Student: The target is the cell division protein ZapA from Tellurirhabdus: MGEPLSITIRIAGREYPVRVPAEEEFYLREAARIVNERMKIHRENGWHEDHSILSLVALESVVARLKGEDYANELQKMVAERLTRVDRLVSPVLPH
The starting nanobody, numbered sequentially along its chain, is: EVQLVESGGGLVQAGGSLRLSCVASGITIKNDAMAWYRQPPGNERDWVATIYSSGTKYADSVKGRFTVSRDNAKNTLYLQMNSLEPEDTATYYCWDYDHEIWGQGTLVTVSS

Predicted structure:
Amino acid sequence: MGEPLSITIRIAGREYPVRVPAEEEFYLREAARIVNERMKIHRENGWHEDHSILSLVALESVVARLKGEDYANELQKMVAERLTRVDRLVSPVLPH
Amino acid sequence: EVQLVESGGGLVQAGGSLRLSCVASGITIKNDAMAWYRQPPGNERDWVATIYSSGTKYADSVKGRFTVSRDNAKNTLYLQMNSLEPEDTATYYCWDYDHEIWGQGTLVTVSS
């Protein structure tokens, strides 16, 4: 439980002062770095307007989050199935 | 001129140790959030460790083996690498989040 930190995040050359819990600082700084890197890649690929580029980066980020959630759900399913296999080996009469 | 210059890389046997340095010139890194990244041969640049005013953070693959630190008097960021493994072979880069500059990299090769 630390005091909120004041940091400045830069995206597309614009600065955004924010106050965040100390445990969030890494994620905000790393996210800003990634956003700027993705914007650079899109500019190199022929996109020219910052609003359009940021929209594309936002879309990519939400797609990645959705796929990450699907992967996490699949991992939870795999763990549950492995626990069921162990239960069958130890307890031959299954409860319903 | 503003730059970050890494040094301390080289060839080391598995299980060995190295200390990397990242010397800043043209800027003062004292209050900056800074990080180490690495790029294994033929792969993308991966995050390794970050130091900021409120603490440090490490990638799971290096936690317990690597330590990031800073010497403000020398304007230098360090990465102490212990118990090195062949998969640690990479070019190591320092990054300054506040000034948004990369170093040029130093190569670490870990032989089995």
């Amino acid at each position: 439980m630390g005091e909120p930190l004041s940091i400045t995040i830069r995206i597309a050359g614009r600065e955004y002062p924010v106050r965040v819990p100390a445990e969030e600082e890494f994620y905000l700084r790393e996210a800003a770095r990634i956003v700027n890197e993705r914007m650079k890649i899109h500019r190199e690929n022929g996109w020219h307007e910052d609003h359009s580029i940021l929209s594309l980066v936002a879309l990519e980020s939400v797609v990645a989050r959705l796929k990450g959630e699907d992967y996490a759900n699949e991992l939870q399913k795999m763990v549950a199935e492995r626990l069921t296999r162990v239960d069958r080996l130890v307890s031959p009469v299954l409860p319903h | 001129e503003v730059q970050l210059v890494e040094s301390g890389g080289g060839l080391v046997q598995a299980g060995g140790s190295l200390r990397l340095s990242c010397v800043a010139s043209g800027i003062t890194i004292k209050n900056d959030a800074m990080a180490w990244y690495r790029q294994p041969p033929g792969n993308e640049r991966d995050w390794v460790a970050t130091i900021y005013s409120s603490g440090t953070k490490y990638a799971d693959s290096v936690k317990g083996r690597f330590t990031v630190s800073r010497d403000n008097a020398k304007n230098t960021l360090y990465l102490q690498m212990n118990s090195l493994e062949p998969e640690d072979t990479a070019t190591y880069y320092c990054w300054d989040y506040d000034h948004e500059i990369w170093g040029q990299g130093t190569l670490v090769t870990v032989s089995s």

Tutor: All structures and outcomes here are computed predictions, not measurements.

Student: What does the mutant A33Q/K57F do?

Tutor: It is predicted to bind far worse. Originally, Ala33 in CDR1 rests against ZapA's Arg29, while framework-adjacent Lys57 in CDR2 touches ZapA's Phe26 and hydrogen-bonds to its Tyr27. Glutamine may crowd the first site, and phenylalanine cannot make that bond, but the mutant has no reliable pose to check.

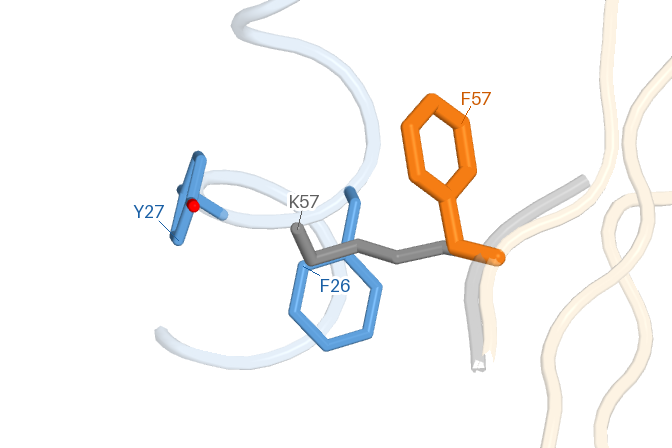
K57F overlaid on the starting pose near Phe26 and Tyr27, with the old side chain gray, the new one orange and target residues blue. Only one of the repeated predictions is pictured each time, with dashes for its possible hydrogen bonds; the description keeps to bonds found in a majority of the models.

Student: How about Y52D/S54R in CDR2?

Tutor: Predicted affinity is lower. Tyr52 lies against the target's Glu25 and Phe26, and Ser54 hydrogen-bonds to that glutamate. The new contacts are uncertain, though aspartate would replace a ring with a negative charge beside an acidic residue.

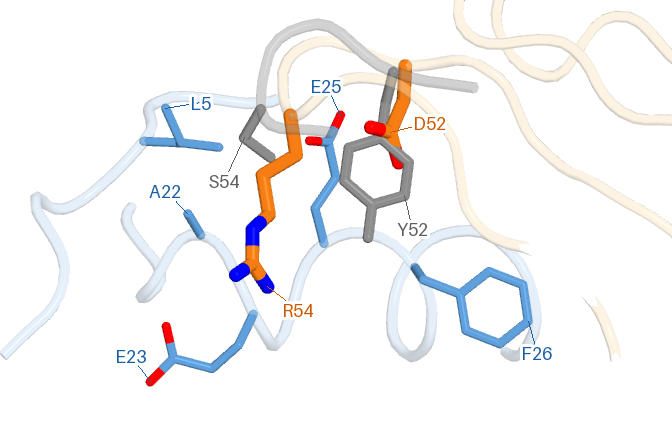
Y52D and S54R near the target's Ala22, Glu25 and Phe26.

Student: And W95L/D98F in CDR3?

Tutor: That is a predicted loss, with no dependable binding geometry. Trp95 leans on ZapA's Arg33, and Asp98 forms a salt bridge with its Arg29. Leucine lacks the flat face that suits arginine and phenylalanine has no charge, so either could contribute.

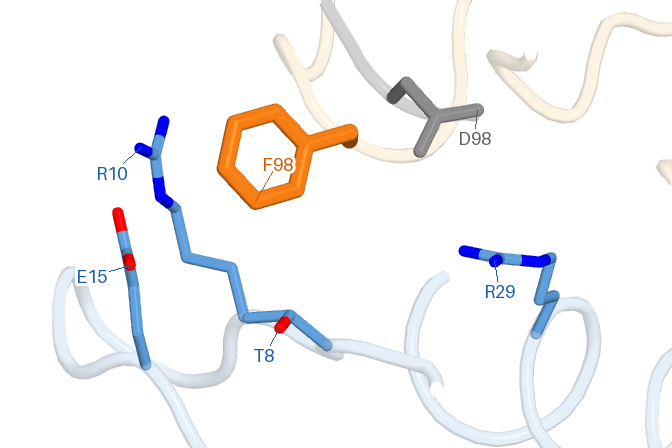
D98F near the target's Arg10, Glu15 and Arg29.

Student: What happens with Y97L/E100D?

Tutor: It is expected to reduce affinity. In CDR3, Tyr97 contacts the target's Arg29 and Arg33 and hydrogen-bonds to its Glu30, while Glu100 pairs with its Arg10. The mutant's placement is unclear, but leucine has neither ring nor hydroxyl, and aspartate has a shorter reach.

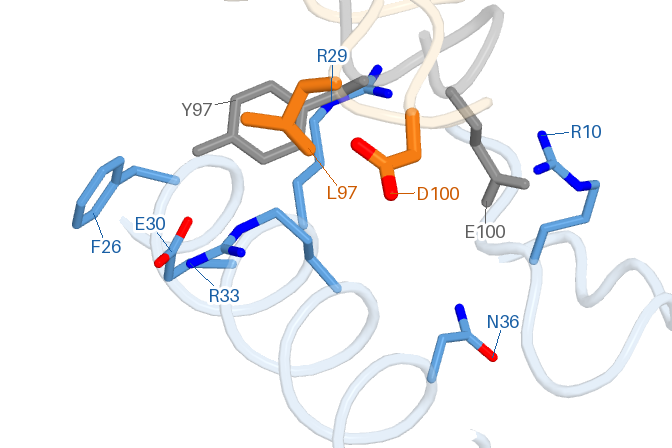
Y97L and E100D with the target's Arg10, Arg29, Glu30 and Arg33.

Student: What about Y97D/D98A?

Tutor: The predicted loss is large, and the complex cannot be modelled confidently. Both the tyrosine ring and the partner for ZapA's Arg29 disappear, and Asp97 might be repelled by ZapA's Glu30.

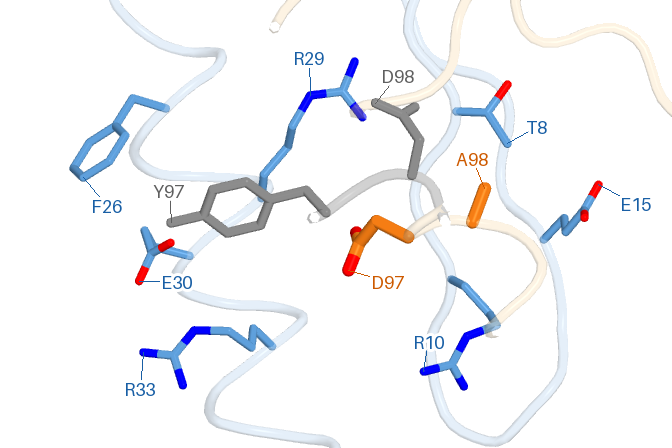
Y97D and D98A near the target's Arg29, Glu30 and Arg33.

Student: And the uncharged pair Y97N/D98T?

Tutor: It is predicted to be deleterious. Both residues can hydrogen-bond, but neither supplies the old aromatic surface or negative charge for the target's arginines. Without a trustworthy pose, that explanation remains an inference.

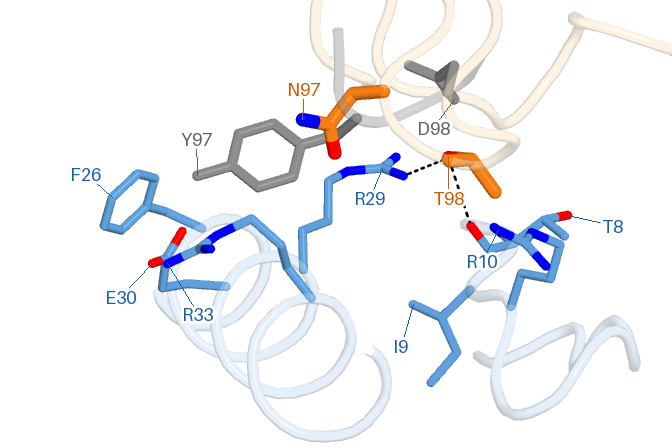
Y97N and D98T near the target's Arg10, Arg29, Glu30 and Arg33.

Student: What does Y52G/S53T do?

Tutor: It is predicted to bind better and becomes the running best. Gly52 gives up most of the tyrosine's contact, but where Ser53 only grazed ZapA's Glu25, Thr53 makes a backbone hydrogen bond to it and touches ZapA's Leu5. Ser54 adds its own backbone bond to Glu25 and meets ZapA's Ala22. A closer fit of CDR2 may outweigh the loss of Asp98's salt bridge.

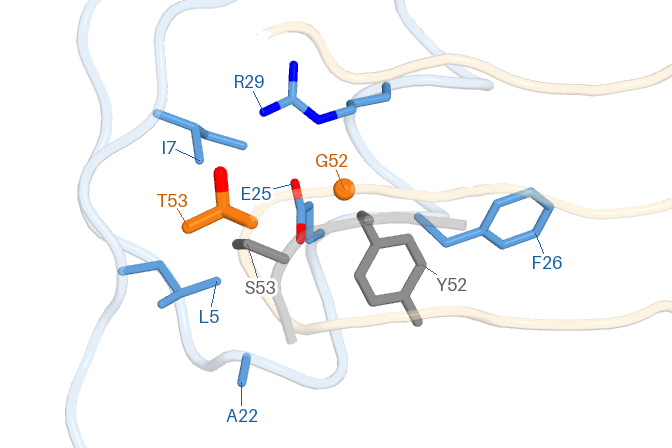
Y52G and S53T with the target's Leu5, Ala22, Glu25 and Phe26.

Student: On that background, what about D98Y/E100D?

Tutor: Predicted affinity is much lower. In the running best, Asp98 hardly reaches the target, while Glu100 lies against ZapA's Arg10 and hydrogen-bonds to its Asn36. Shortening the glutamate or adding a bulky ring could disturb CDR3, but no convincing pose shows how.

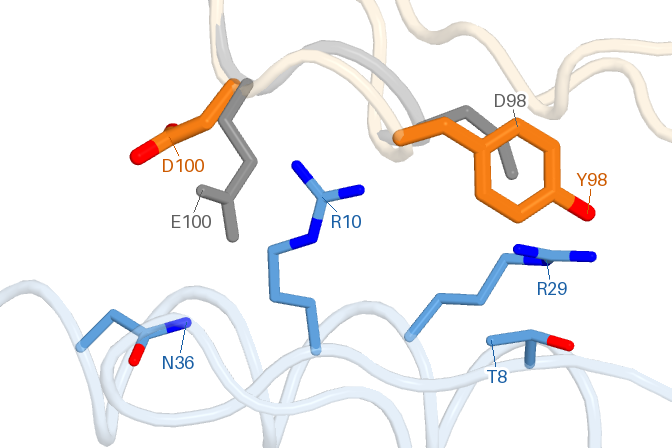
D98Y and E100D overlaid on the earlier pose near the target's Arg10, Arg29 and Asn36.

Student: How does T53K/D98K fare?

Tutor: It is predicted to be neutral, and is not kept. Lys53 preserves threonine's contacts with the target's Leu5 and Glu25 and adds a hydrogen bond to the backbone of its Ser6. Lys98, like the aspartate, is barely engaged, which may explain why reversing the charge is tolerated.

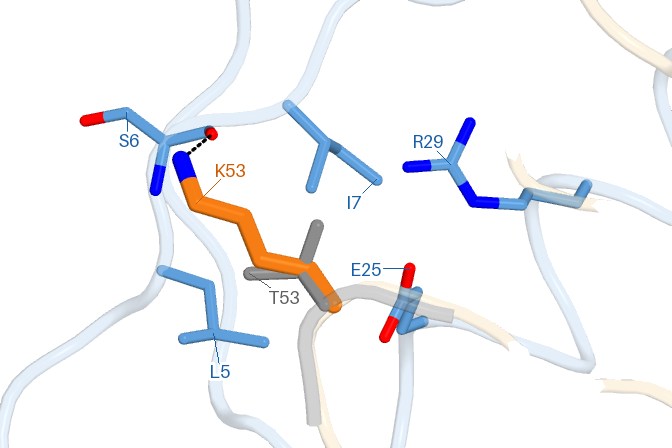
T53K beside the target's Leu5, Ser6 and Glu25.

Student: And T50E/T53D?

Tutor: It is expected to reduce affinity sharply. Thr50 in CDR2 sits against ZapA's Phe26, and Thr53 against its Leu5 and Glu25. The new arrangement is unresolved, but carboxylates plausibly suit neither hydrophobic neighbours nor a nearby glutamate.

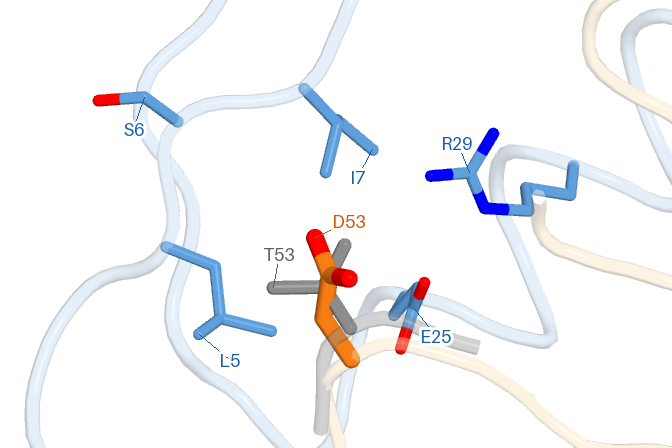
T53D near the target's Leu5 and Glu25.

Student: What about S54A/Y97L?

Tutor: This mutant is predicted to bind much worse and lacks a reliable pose. It removes the hydroxyls that bond to the target's Glu25 and Glu30, along with the ring against its Arg29 and Arg33. Their costs cannot be separated.

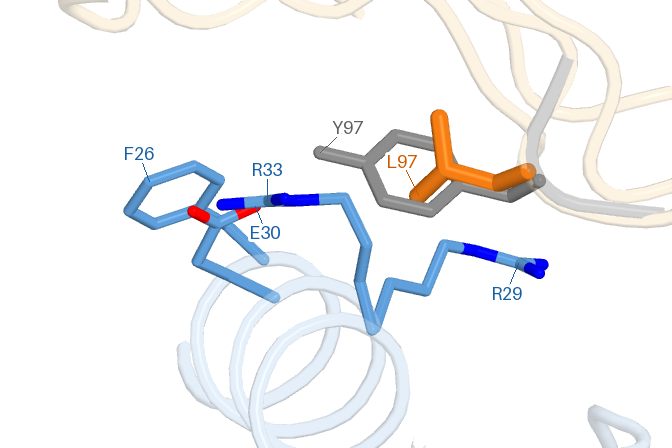
Y97L overlaid on the earlier pose near the target's Arg29, Glu30 and Arg33.

Student: And S54L/Y97H?

Tutor: The result is a large predicted loss, with uncertain contacts. Leucine's side chain cannot bond to ZapA's Glu25 as serine's does. Histidine is aromatic, but may be too short to reach ZapA's Glu30 like tyrosine.

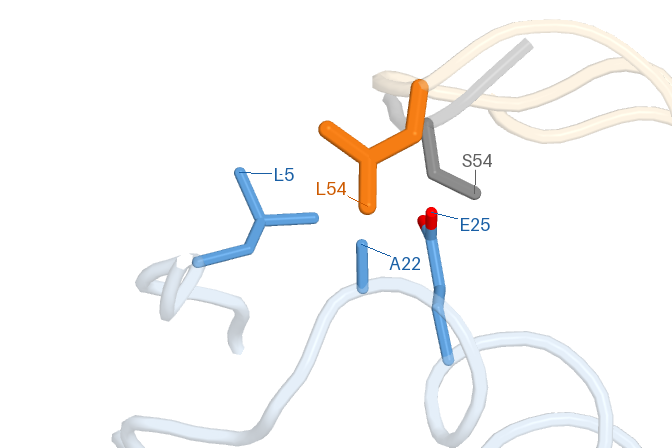
S54L near the target's Leu5, Ala22 and Glu25.

Student: What does I29L/S54R do?

Tutor: Predicted affinity is about the same, so the running best stands. The binder's residue 29, in CDR1, makes no lasting contact in either form. Arg54 trades serine's contacts for ZapA's Leu5 and the backbone of its Glu3. Elsewhere, Lys57's hydrogen bond and the salt bridges of Asp98 and Glu100 return, perhaps compensating, though Glu100 packs less against ZapA's Arg10.

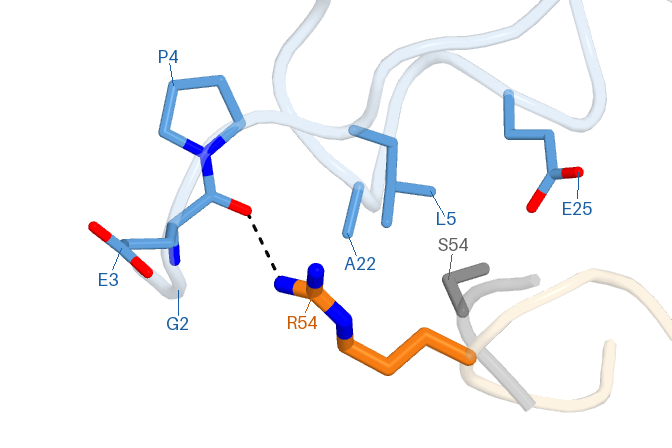
S54R with the target's Glu3, Leu5, Ala22 and Glu25.

Student: How about G52L/W95F?

Tutor: It is expected to enhance affinity, and both substitutions are carried forward. Leu52 touches the target's Glu25, Phe26 and Arg29, apparently filling space that glycine leaves empty, while Phe95 keeps tryptophan's contact with Arg33. Tyr97 now also packs against ZapA's Glu30, and Asp98 regains its salt bridge. Glu100 settles against ZapA's Asn36 instead of Arg10, and Thr53 leaves ZapA's Leu5.

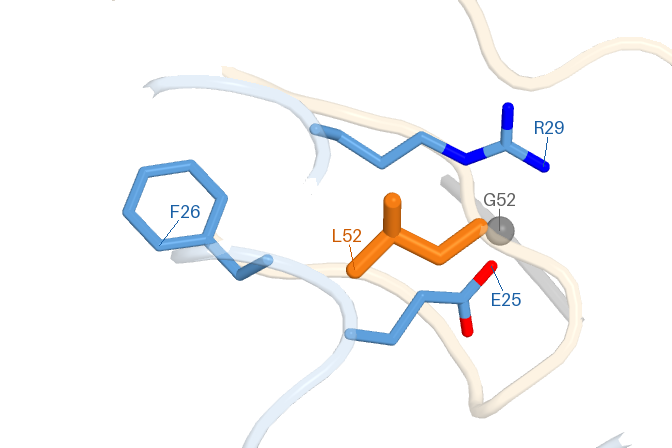
G52L against the target's Glu25, Phe26 and Arg29.

Student: What happens with L52M/S54I?

Tutor: It is predicted to be strongly deleterious. Flexible methionine may fit less snugly than leucine beside ZapA's Phe26, and branched isoleucine lacks serine's hydroxyl for ZapA's Glu25. The modelled complex is too uncertain to distinguish these possibilities.

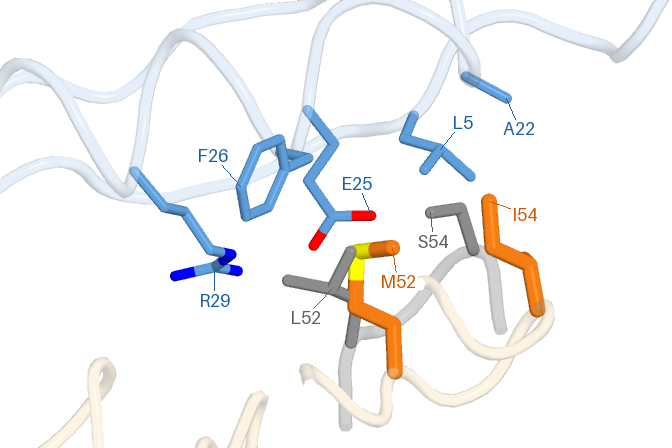
L52M and S54I near the target's Ala22, Glu25 and Phe26.

Student: And D98Y/E100D on the current running best?

Tutor: Here it is a predicted gain, and it is kept. Tyr98 exchanges the salt bridge to ZapA's Arg29 for contact with its Arg10 and Glu15, hydrogen-bonding to the latter. Asp100 still touches ZapA's Asn36, but swaps that hydrogen bond for a salt bridge with its Lys40. The same pair gave a large predicted loss before G52L/W95F, so those substitutions may position CDR3 to accept it.

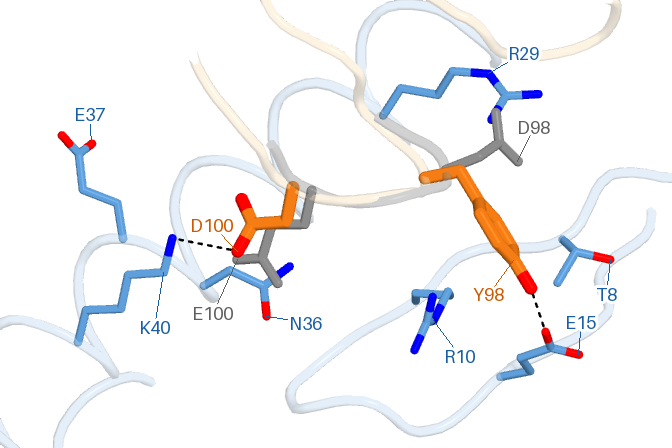
D98Y and E100D with the target's Arg10, Glu15, Asn36 and Lys40.

Student: Which design is best overall?

Tutor: The one carrying Y52L/S53T/W95F/D98Y/E100D. It is predicted to bind far better than the start, with moderate confidence in its interface.
Its sequence is: EVQLVESGGGLVQAGGSLRLSCVASGITIKNDAMAWYRQPPGNERDWVATILTSGTKYADSVKGRFTVSRDNAKNTLYLQMNSLEPEDTATYYCFDYYHDIWGQGTLVTVSS

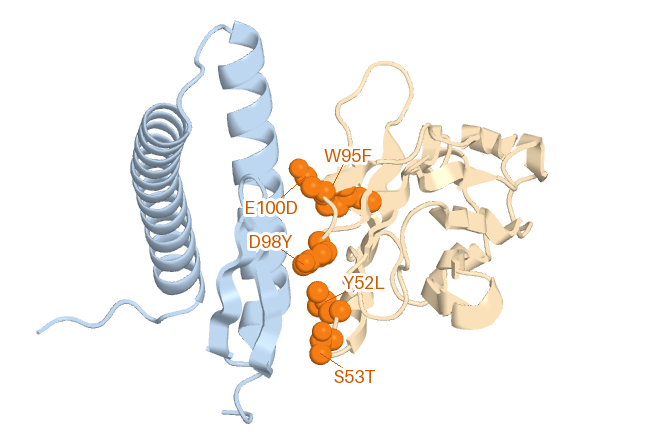
The final complex, with the target pale blue, the binder pale orange and side chains that differ from the start as orange spheres.

Student: So what does this target want from a binder?

Tutor: The predictions favor covering the ZapA helix that bears Glu25, Phe26, Arg29, Glu30 and Arg33. The binder's Trp47, Thr50, Leu52 and Lys57 pack around Phe26, its Thr53 and Ser54 hydrogen-bond to Glu25, and its small Ala33 meets Arg29. Aromatic side chains at binder positions 37, 95 and 97 lie against Arg33, with the two tyrosines also bonding to Glu30. Once Leu52 and Phe95 are present, Tyr98 and Asp100 extend the interface to ZapA's Glu15 and Lys40.

The predictions argue against replacing Tyr97, placing acidic residues in CDR2 near the target's Glu25 and Phe26, or putting a nonpolar side chain at position 54. Every substitution came paired with another, so these preferences are inferred, and they can depend on the rest of the binder.